# Substitutions in a minibinder against a bacterial Mop domain-containing protein

The target was a bacterial Mop domain-containing protein: MNISARNIWPGTVTHIETGAVNDVVSVKLRGGAVVTSVITKNSVQRLGLKEGSQAMVVIKASSVMLGLDIQPAKISARNVLPGTVKAIEPGVVNDVVTVDLAGGDLLCSVITANSVKRLDLAPGKLVVGIIKASEVMLATE

The starting minibinder was: SEEKEKELRLLKSNRKTLRRWRRVVAEALEEAEKNGDISEEELSYLLNMMSFIMRQMKKVREKLEELAQ

Backbone model:
């Protein structure tokens, strides 16, 4: 069971929009997708993040929702990442869905077996991964 | 064959999804052009989405043609 599985993607910080409490950090992945993270100003300072910094995008597989609709969302609220289903690994309660993202990165999502059925997921099906920007963690190394 | 019919159904489903996505992104791009209040990042996101959609539509079209031979 991969409930604790994580998505870890290396990338480069392209923009930091400074707020009062939180900063909005944009990270461009190797494949060209841009992932937005909302973290505290203290976290940005502690990690030493600046435009051009190398960073790892870290997202719990359980924080990734899957859907069939694409929404042109503002960067500050959500990440919407299109791809195709690569594999579905059944579990007792939850299934692990692997998605080939545009650009070549792999996305792992842990969702209920009922959700897999409701969305009619199968290898080769087009889907979107949806992750709240506040659920995107950043690390350096 | 049953496997070929299953693949055809998937390709047609994906084609329908891509047409729906194309409509949404095209409408967003048109509204952004009309209003002129779109960030460079948001515009780049929409254009990248459209590029992905068009590439996937080509891929689906080619596969459908291959299966028809």
């Amino acid at each position: 069971m991969n409930i604790s599985a994580r998505n870890i993607w290396p990338g480069t910080v392209t923009h930091i929009e400074t707020g009062a409490v939180n900063d909005v950090v944009s990270v461009k992945l190797r494949g060209g997708a841009v992932v937005t993270s909302v973290i505290t100003k203290n976290s940005v300072q502690r990690l030493g993040l600046k435009e051009g910094s190398q960073a790892m995008v870290v997202i719990k597989a359980s924080s990734v929702m899957l859907g069939l609709d694409i929404q042109p969302a503002k960067i500050s609220a959500r990440n919407v990442l299109p791809g195709t289903v690569k594999a579905i690994e059944p579990g007792v309660v939850n299934d692990v869905v692997t998605v080939d993202l545009a650009g070549g990165d792999l996305l792992c999502s842990v969702i209920t077996a009922n959700s897999v059925k409701r969305l009619d997921l199968a290898p080769g099906k087009l889907v979107v991964g949806i992750i709240k920007a506040s659920e995107v963690m950043l690390a350096t190394e | 064959s049953e496997e070929k019919e299953k693949e055809l159904r998937l390709l047609k489903s994906n084609r329908k999804t891509l047409r729906r996505w194309r409509r949404v992104v095209a409408e967003a791009l048109e509204e952004a052009e009309k209003n002129g209040d779109i960030s460079e990042e948001e515009l780049s996101y929409l254009l990248n989405m459209m590029s992905f959609i068009m590439r996937q539509m080509k891929k689906v079209r080619e596969k459908l043609e291959e299966l028809a031979q």

All structures and changes in binding described here were predicted by computation, and none was measured in the laboratory.

## 1. Leu10Tyr and Tyr45Met

The binder with Leu10Tyr and Tyr45Met was predicted to bind less avidly than the starting design, which remained the reference. In the binder's first helix, Leu10 had rested against target Gly124 and Lys125, whereas tyrosine only grazed target Ala122 and Pro123. In the second helix, Tyr45 had hydrogen-bonded to the backbone of target Val80, and methionine found no lasting partner. Either loss could have mattered.

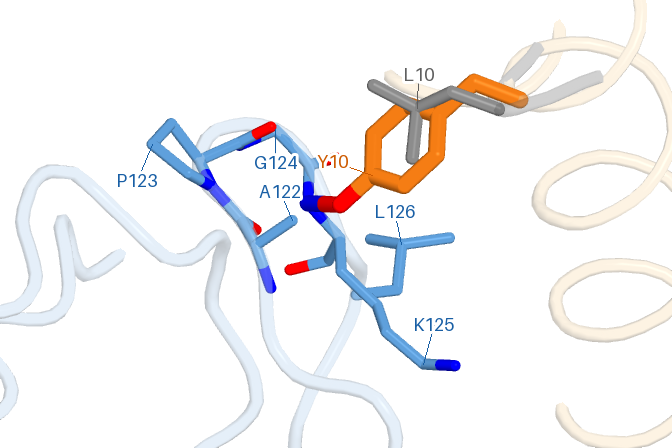
Leu10Tyr, with the old side chain in gray, the new one in orange and target residues Ala122 to Leu126 in blue. Throughout, dashed lines are the polar contacts of just the one model drawn; only those that persist from model to model count as bonds in the text.

## 2. Asn14Lys and Val24His

Combining Asn14Lys with Val24His led to a large loss of predicted affinity. Binder Asn14 had hydrogen-bonded to the backbone of target Gly124 and Leu126. Lysine kept only the Gly124 bond, plausibly because its amine can only donate, while an amide can also accept. Binder His24 exchanged valine's packing against target Ile70 and Pro72 for a bond to the Ile70 backbone, so the cost could not be assigned to one site.

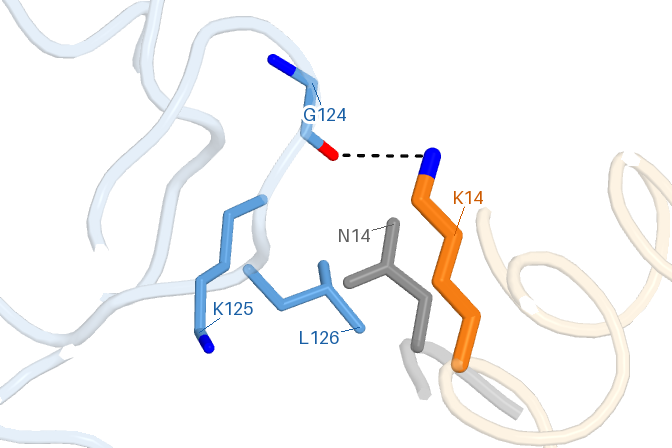
Asn14Lys beside target Gly124, Lys125 and Leu126.

## 3. Phe52Thr

The sequence containing Phe52Thr bound more loosely in the prediction. The phenyl ring, on the binder's second helix, had covered target Pro82, Ala102 and Leu126, of which threonine reached only Pro82. The binder also shifted, losing the bond from its Trp21 to the backbone of target Leu68 and bringing its Glu40 near the like charge of target Glu17. Threonine was probably too small and polar for this hydrophobic patch.

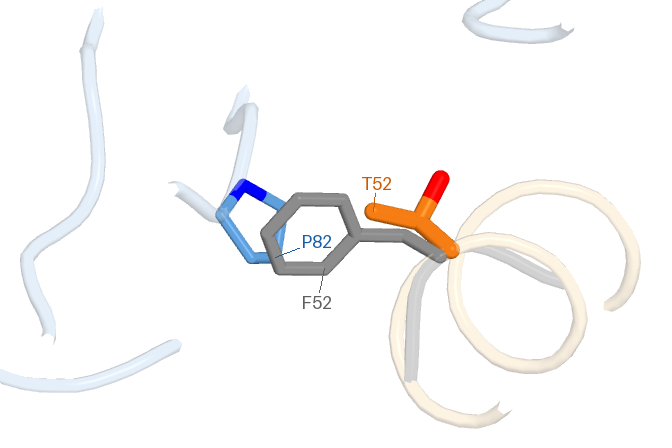
Phe52Thr near target Pro82, with the old binder laid onto the new pose.

## 4. Leu10Phe

As for Leu10Phe, the modelled binding was weaker than that of the reference. The ring still lay against target Gly124 and Lys125, but binder Asn14 lost its bond to the backbone of target Leu126, and binder Gln56 lost touch with the same residue. The extra bulk may have disturbed the neighboring fit in this version of the binder.

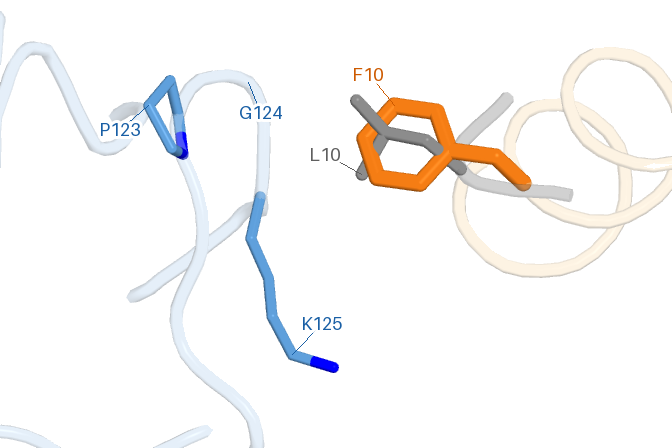
Leu10Phe beside target Pro123, Gly124 and Lys125.

## 5. Asn14Gly and Val24Tyr

Taken together, Asn14Gly and Val24Tyr strongly disfavored predicted binding. Binder Tyr24 preserved valine's contacts with target Ile70 and Pro72, but glycine had no side chain to bond with the backbone of target Gly124 and Leu126. The binder moved, and its Trp21 exchanged a bond to the backbone of target Leu68 for one to target Asp69. The missing amide was a likely cause, perhaps along with glycine's tendency to loosen helices, though neither substitution was tested alone.

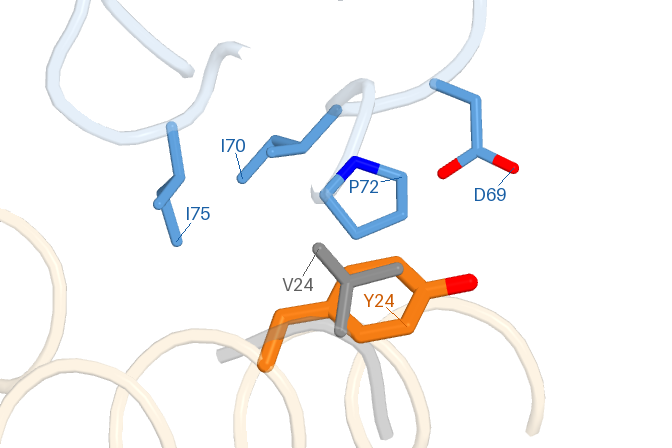
Val24Tyr among target Asp69, Ile70, Pro72 and Ile75.

## 6. Ala28Ser

When it came to Ala28Ser, predicted binding stayed about where it was. Serine sat against target Pro72 as alanine had, suggesting that this spot on the binder's first helix accepted a small side chain with or without a hydroxyl. The reference kept its alanine.

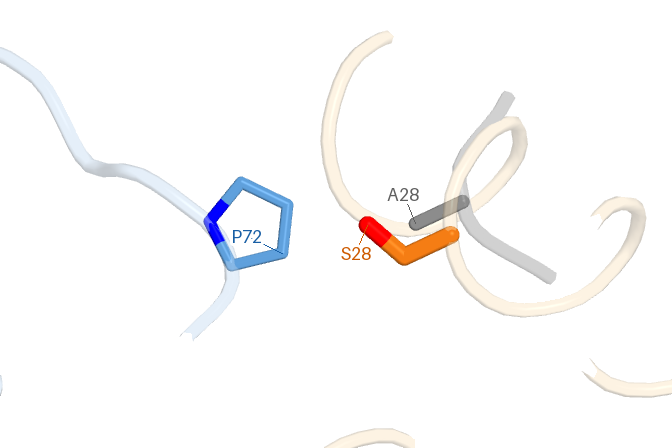
Ala28Ser next to target Pro72.

## 7. Phe52His

The binder with Phe52His was expected to bind less avidly than the reference. Histidine retained target Pro82 and Ala102, but neither it nor binder Gln56 now touched target Leu126. As with threonine, a smaller and more polar side chain seemed to cover the patch poorly, even though this one was a ring.

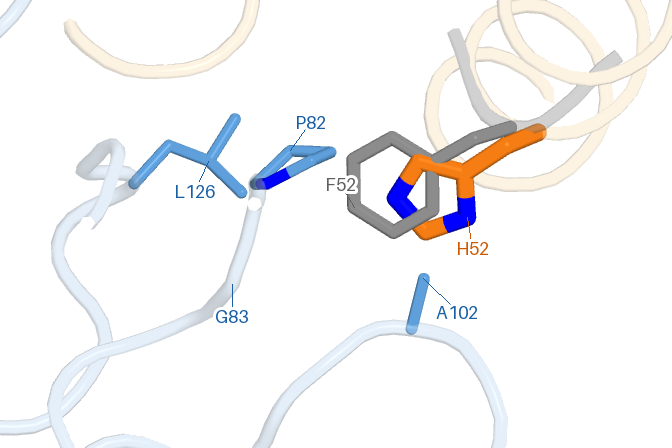
Phe52His with target Pro82, Gly83, Ala102 and Leu126.

## 8. Leu18Tyr

The Leu18Tyr variant showed a large drop in predicted affinity. Leu18, on the binder's first helix, had leaned against target Leu126, a natural pairing of aliphatic side chains. Tyrosine may have been too large for the space, but the variant could not be placed reliably on the target, so there were no new contacts to check that idea against.

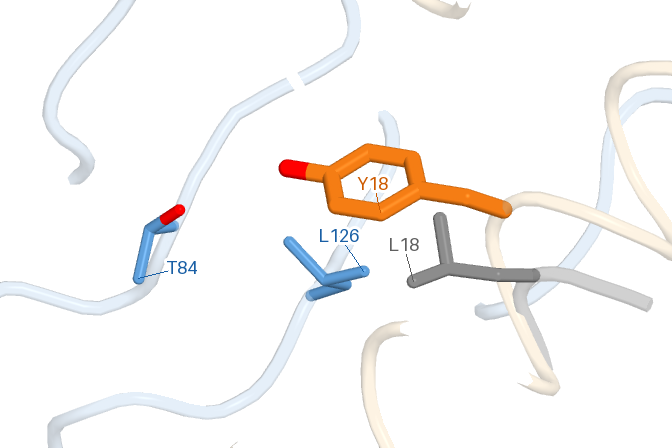
Leu18Tyr with target Thr84 and Leu126.

## 9. Leu10Glu and Arg20His

The sequence containing Leu10Glu and Arg20His was computed to bind more loosely. Glutamate gave up leucine's packing against target Gly124 and Lys125 and formed no stable salt bridge with that lysine. Binder Arg20 had paired its charge with target Asp69 and bonded to the backbone of target Leu68, while the shorter, largely neutral histidine managed only a hydrogen bond to Asp69. Both changes may have contributed.

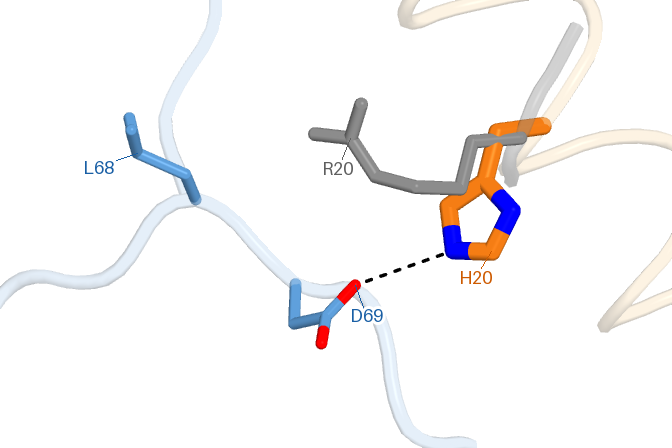
Arg20His beside target Leu68 and Asp69.

## 10. Trp21Ile

On its own, Trp21Ile was predicted to disfavor binding severely. The indole of binder Trp21 had hydrogen-bonded to the backbone of target Leu68 and nestled among target Leu68, Ile70, Pro82, Leu126, Val127 and Val128. Isoleucine reached only Ile70, and the salt bridge from binder Arg20 to target Asp69 also disappeared. New contacts elsewhere, including a bond from binder Ser13 to target Lys125, evidently did not compensate.

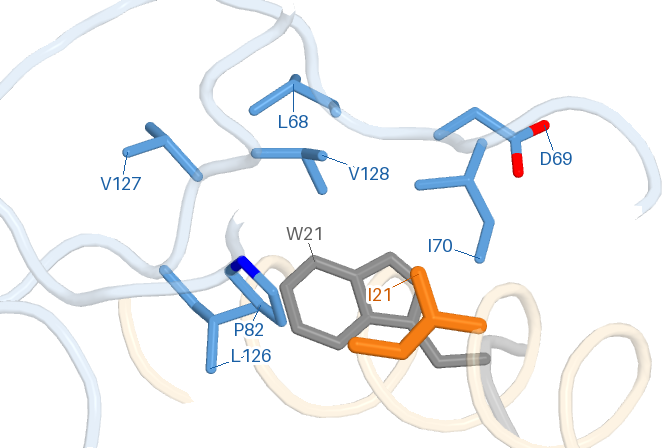
Trp21Ile among target Leu68, Ile70, Pro82 and Leu126 to Val128.

## 11. Leu18Tyr and Ala28Leu

With Leu18Tyr and Ala28Leu, predicted binding became far worse. In the reference, binder Leu18 met target Leu126 and binder Ala28 met target Pro72, but this variant gave no trustworthy arrangement to compare. Since Leu18Tyr alone had behaved similarly, the result said little about leucine at position 28.

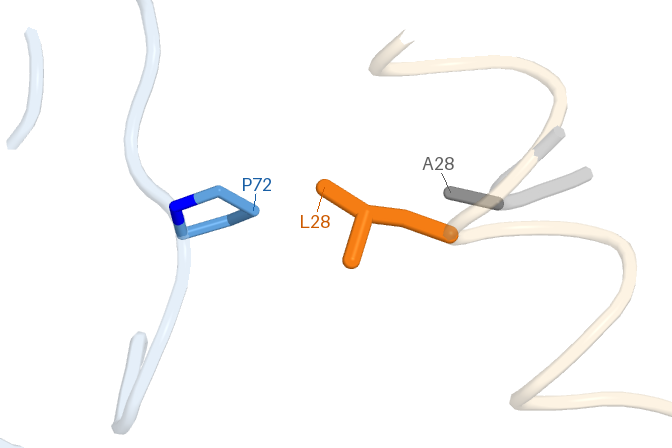
Ala28Leu with target Pro72.

## 12. Trp21Leu

The binder with Trp21Leu was predicted to bind far less avidly. Of the target residues that had surrounded the indole, leucine touched only Val128, and it could not bond to the backbone of target Leu68. Together with the isoleucine result, this suggested that hydrophobicity was not enough and that the site favored tryptophan's broad ring and hydrogen-bond donor.

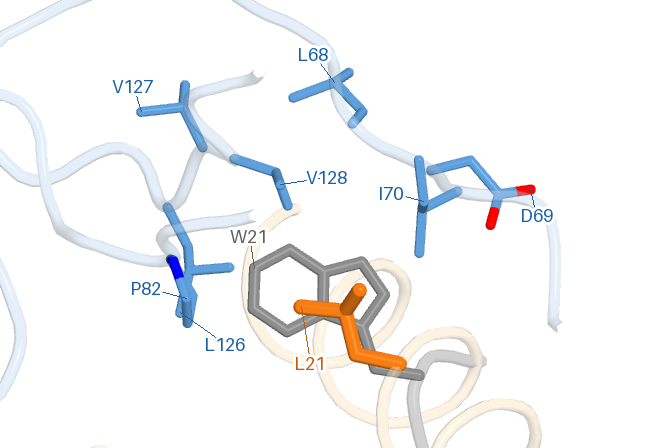
Trp21Leu among target Leu68, Ile70, Pro82 and Leu126 to Val128.

## 13. Glu41Asp and Asn48Leu

Pairing Glu41Asp with Asn48Leu brought a gain in predicted affinity. Both positions lay on the binder's second helix, where Glu41 had only brushed target His15, Ser26 and Ile75, and Asn48 had made no persistent contact. The shorter aspartate hydrogen-bonded to target Thr14 and packed against it and target Val34, while leucine settled against target Gly32 and Ala33. Binder Tyr45 also picked up target Ala33, although binder Ala28 left target Pro72.

The helix thus seemed to engage more of the target's strand surface, offering a carboxylate to a hydroxyl and a nonpolar side chain to small residues. The contributions could not be separated, and both substitutions were carried forward in the new reference.

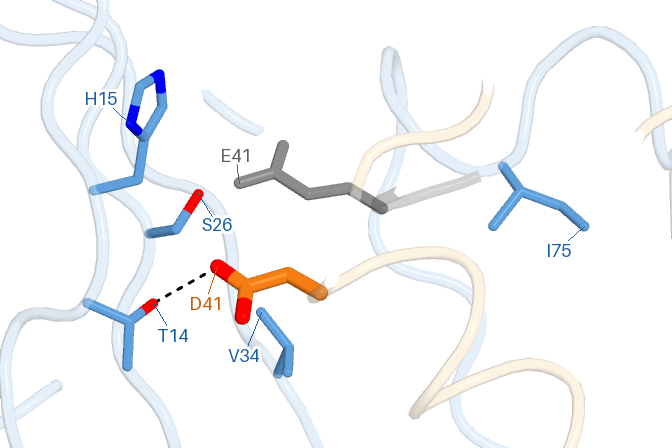
Glu41Asp with target Thr14, His15, Ser26, Val34 and Ile75.

## 14. Asn14Met and Leu18Ala

The sequence containing Asn14Met and Leu18Ala was modelled as binding much more loosely than the new reference. Methionine lay along target Gly124, Lys125 and Leu126 but lacked asparagine's backbone hydrogen bonds, and alanine scarcely reached target Leu126. Every replacement of binder Asn14 had now accompanied a large loss, though always alongside another substitution.

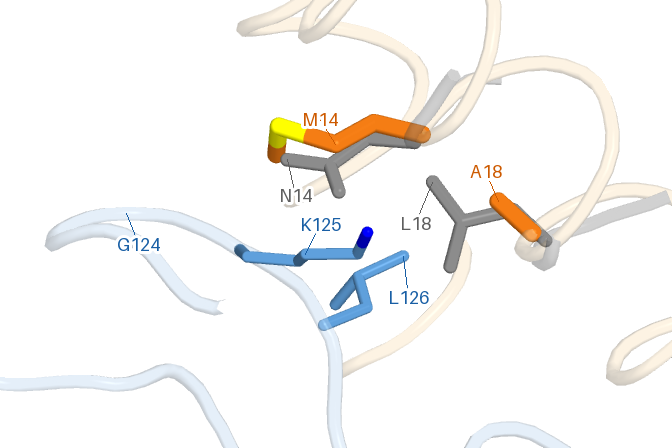
Asn14Met and Leu18Ala beside target Gly124, Lys125 and Leu126.

## 15. Leu10Phe and Tyr45Phe

As for Leu10Phe with Tyr45Phe, predicted binding was much like that of the reference, and neither was kept. Binder Phe10 maintained the contacts with target Gly124 and Lys125. Binder Phe45, lacking the hydroxyl, lost the bond to the backbone of target Val80 but added target Val34 and Leu81 to its contact with Ala33. That packing may have offset the cost seen earlier for Leu10Phe, or the altered binder may simply have tolerated Phe10 better.

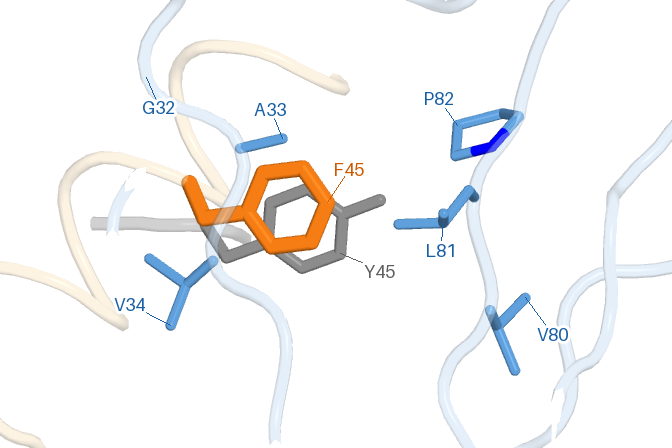
Tyr45Phe with target Ala33, Val34, Val80 and Leu81.

## 16. Leu10His

Taken alone, Leu10His disfavored binding in the prediction. Histidine left target Gly124 and Lys125 for glancing contact with target Asp120 and Ala122, and binder Gln56 came away from target Leu126. Like tyrosine and glutamate, it did not occupy leucine's place, which pointed to a preference for a nonpolar side chain there.

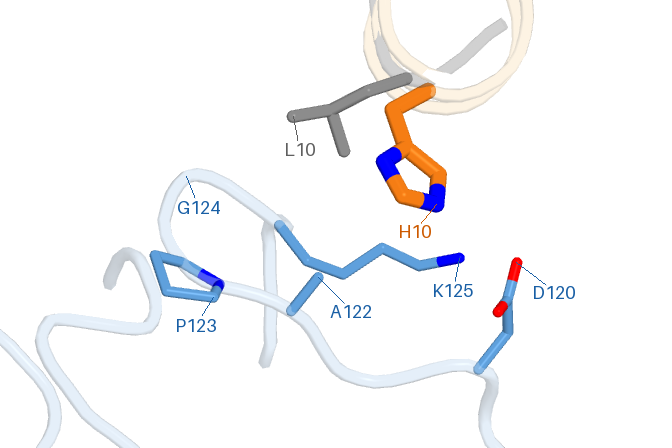
Leu10His near target Asp120 and Ala122 to Lys125.

## 17. Val24Ala and Phe52Trp

When it came to Val24Ala and Phe52Trp, computed binding was about unchanged, and the reference stood. Binder Ala24 reached target Ile70 and Pro72 despite its size. Tryptophan covered target Pro82, Gly83, Ala102 and Leu126 just as binder Phe52 did in the reference, consistent with that patch suiting a large hydrophobic ring. Binder Gln56 lost its contact with target Leu126 at no evident net cost.

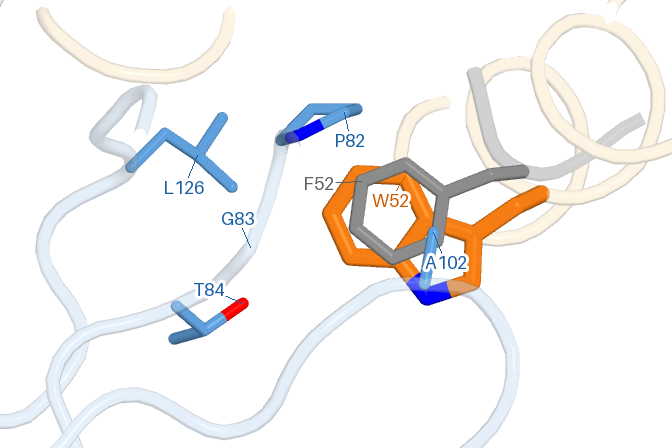
Phe52Trp with target Pro82, Gly83, Thr84, Ala102 and Leu126.

## 18. Tyr45His

The binder with Tyr45His was predicted to bind more avidly, and it became the reference. Histidine preserved tyrosine's contact with target Ala33 and its bond to the backbone of target Val80, and added a bond to the backbone of target Val34. Imidazole can hydrogen-bond through both ring nitrogens, which probably let it bridge these target strands in a way that the longer tyrosine had not.

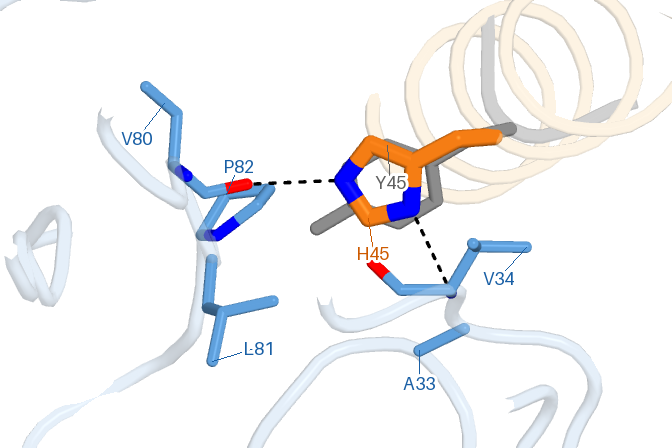
Tyr45His with target Ala33, Val34, Val80, Leu81 and Pro82.

## 19. His45Phe and Gln56Ala

The variant with His45Phe and Gln56Ala lost predicted affinity. Phenylalanine lay against target Ala33 and Leu81 but could not bond to the backbone of target Val34 or Val80. Alanine gave up glutamine's contact with target Leu126, and binder Phe52 lost target Pro82. The missing hydrogen bonds were a plausible cause, although Gln56Ala may have shared in the cost.

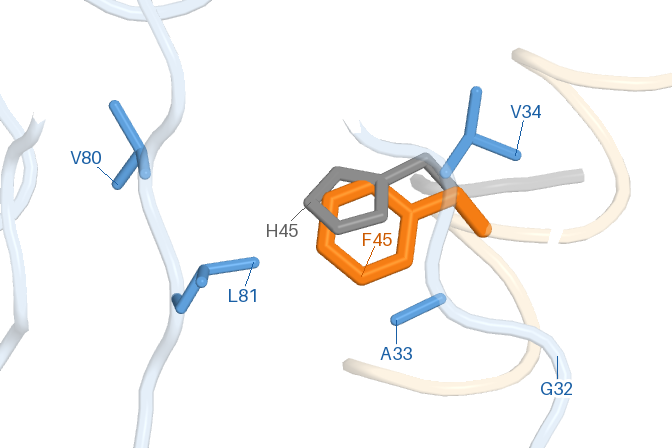
His45Phe with target Ala33, Val34, Val80 and Leu81.

## The final design and what the target wants

The best design in the predictions carried Glu41Asp, Tyr45His and Asn48Leu: SEEKEKELRLLKSNRKTLRRWRRVVAEALEEAEKNGDISEDELSHLLLMMSFIMRQMKKVREKLEELAQ

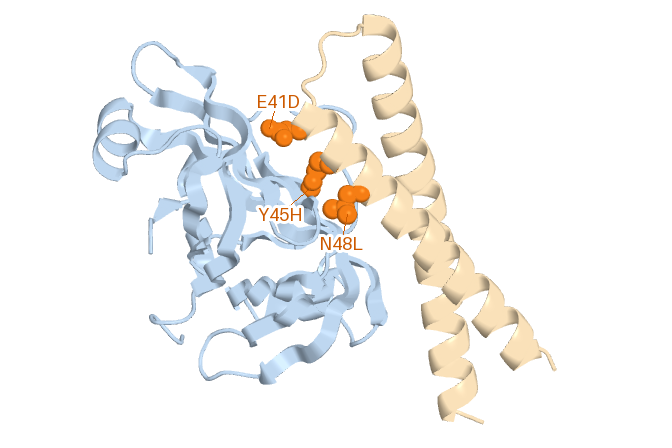
The whole final complex, with the target in pale blue, the binder in pale orange and the side chains that differ from the start as orange spheres.

On the binder's first helix, the predictions favored keeping Trp21, which filled the hydrophobic site around target Ile70, Pro82 and Leu126 to Val128 while bonding to the backbone of target Leu68. They also favored leucine at binder position 10, against target Gly124 and Lys125, and at position 18, against target Leu126. Paired substitutions gave less direct support for the amide of binder Asn14, facing the target backbone, and for the positive charge of binder Arg20, facing target Asp69. Small side chains appeared sufficient at binder positions 24 and 28.

On the second helix, the predictions favored a large hydrophobic ring at position 52 and a histidine at position 45 that linked the backbones of target Val34 and Val80. Binder Asp41 and Leu48 were favored as a pair, placing a short acid at target Thr14 and a nonpolar side chain at target Ala33.

The changes to avoid, by these predictions, were aliphatic replacements for binder Trp21, tyrosine at position 18, polar side chains at position 10, smaller polar ones at position 52 and, probably, anything that removed the hydrogen bonds from binder Asn14 or His45 to the target's backbone.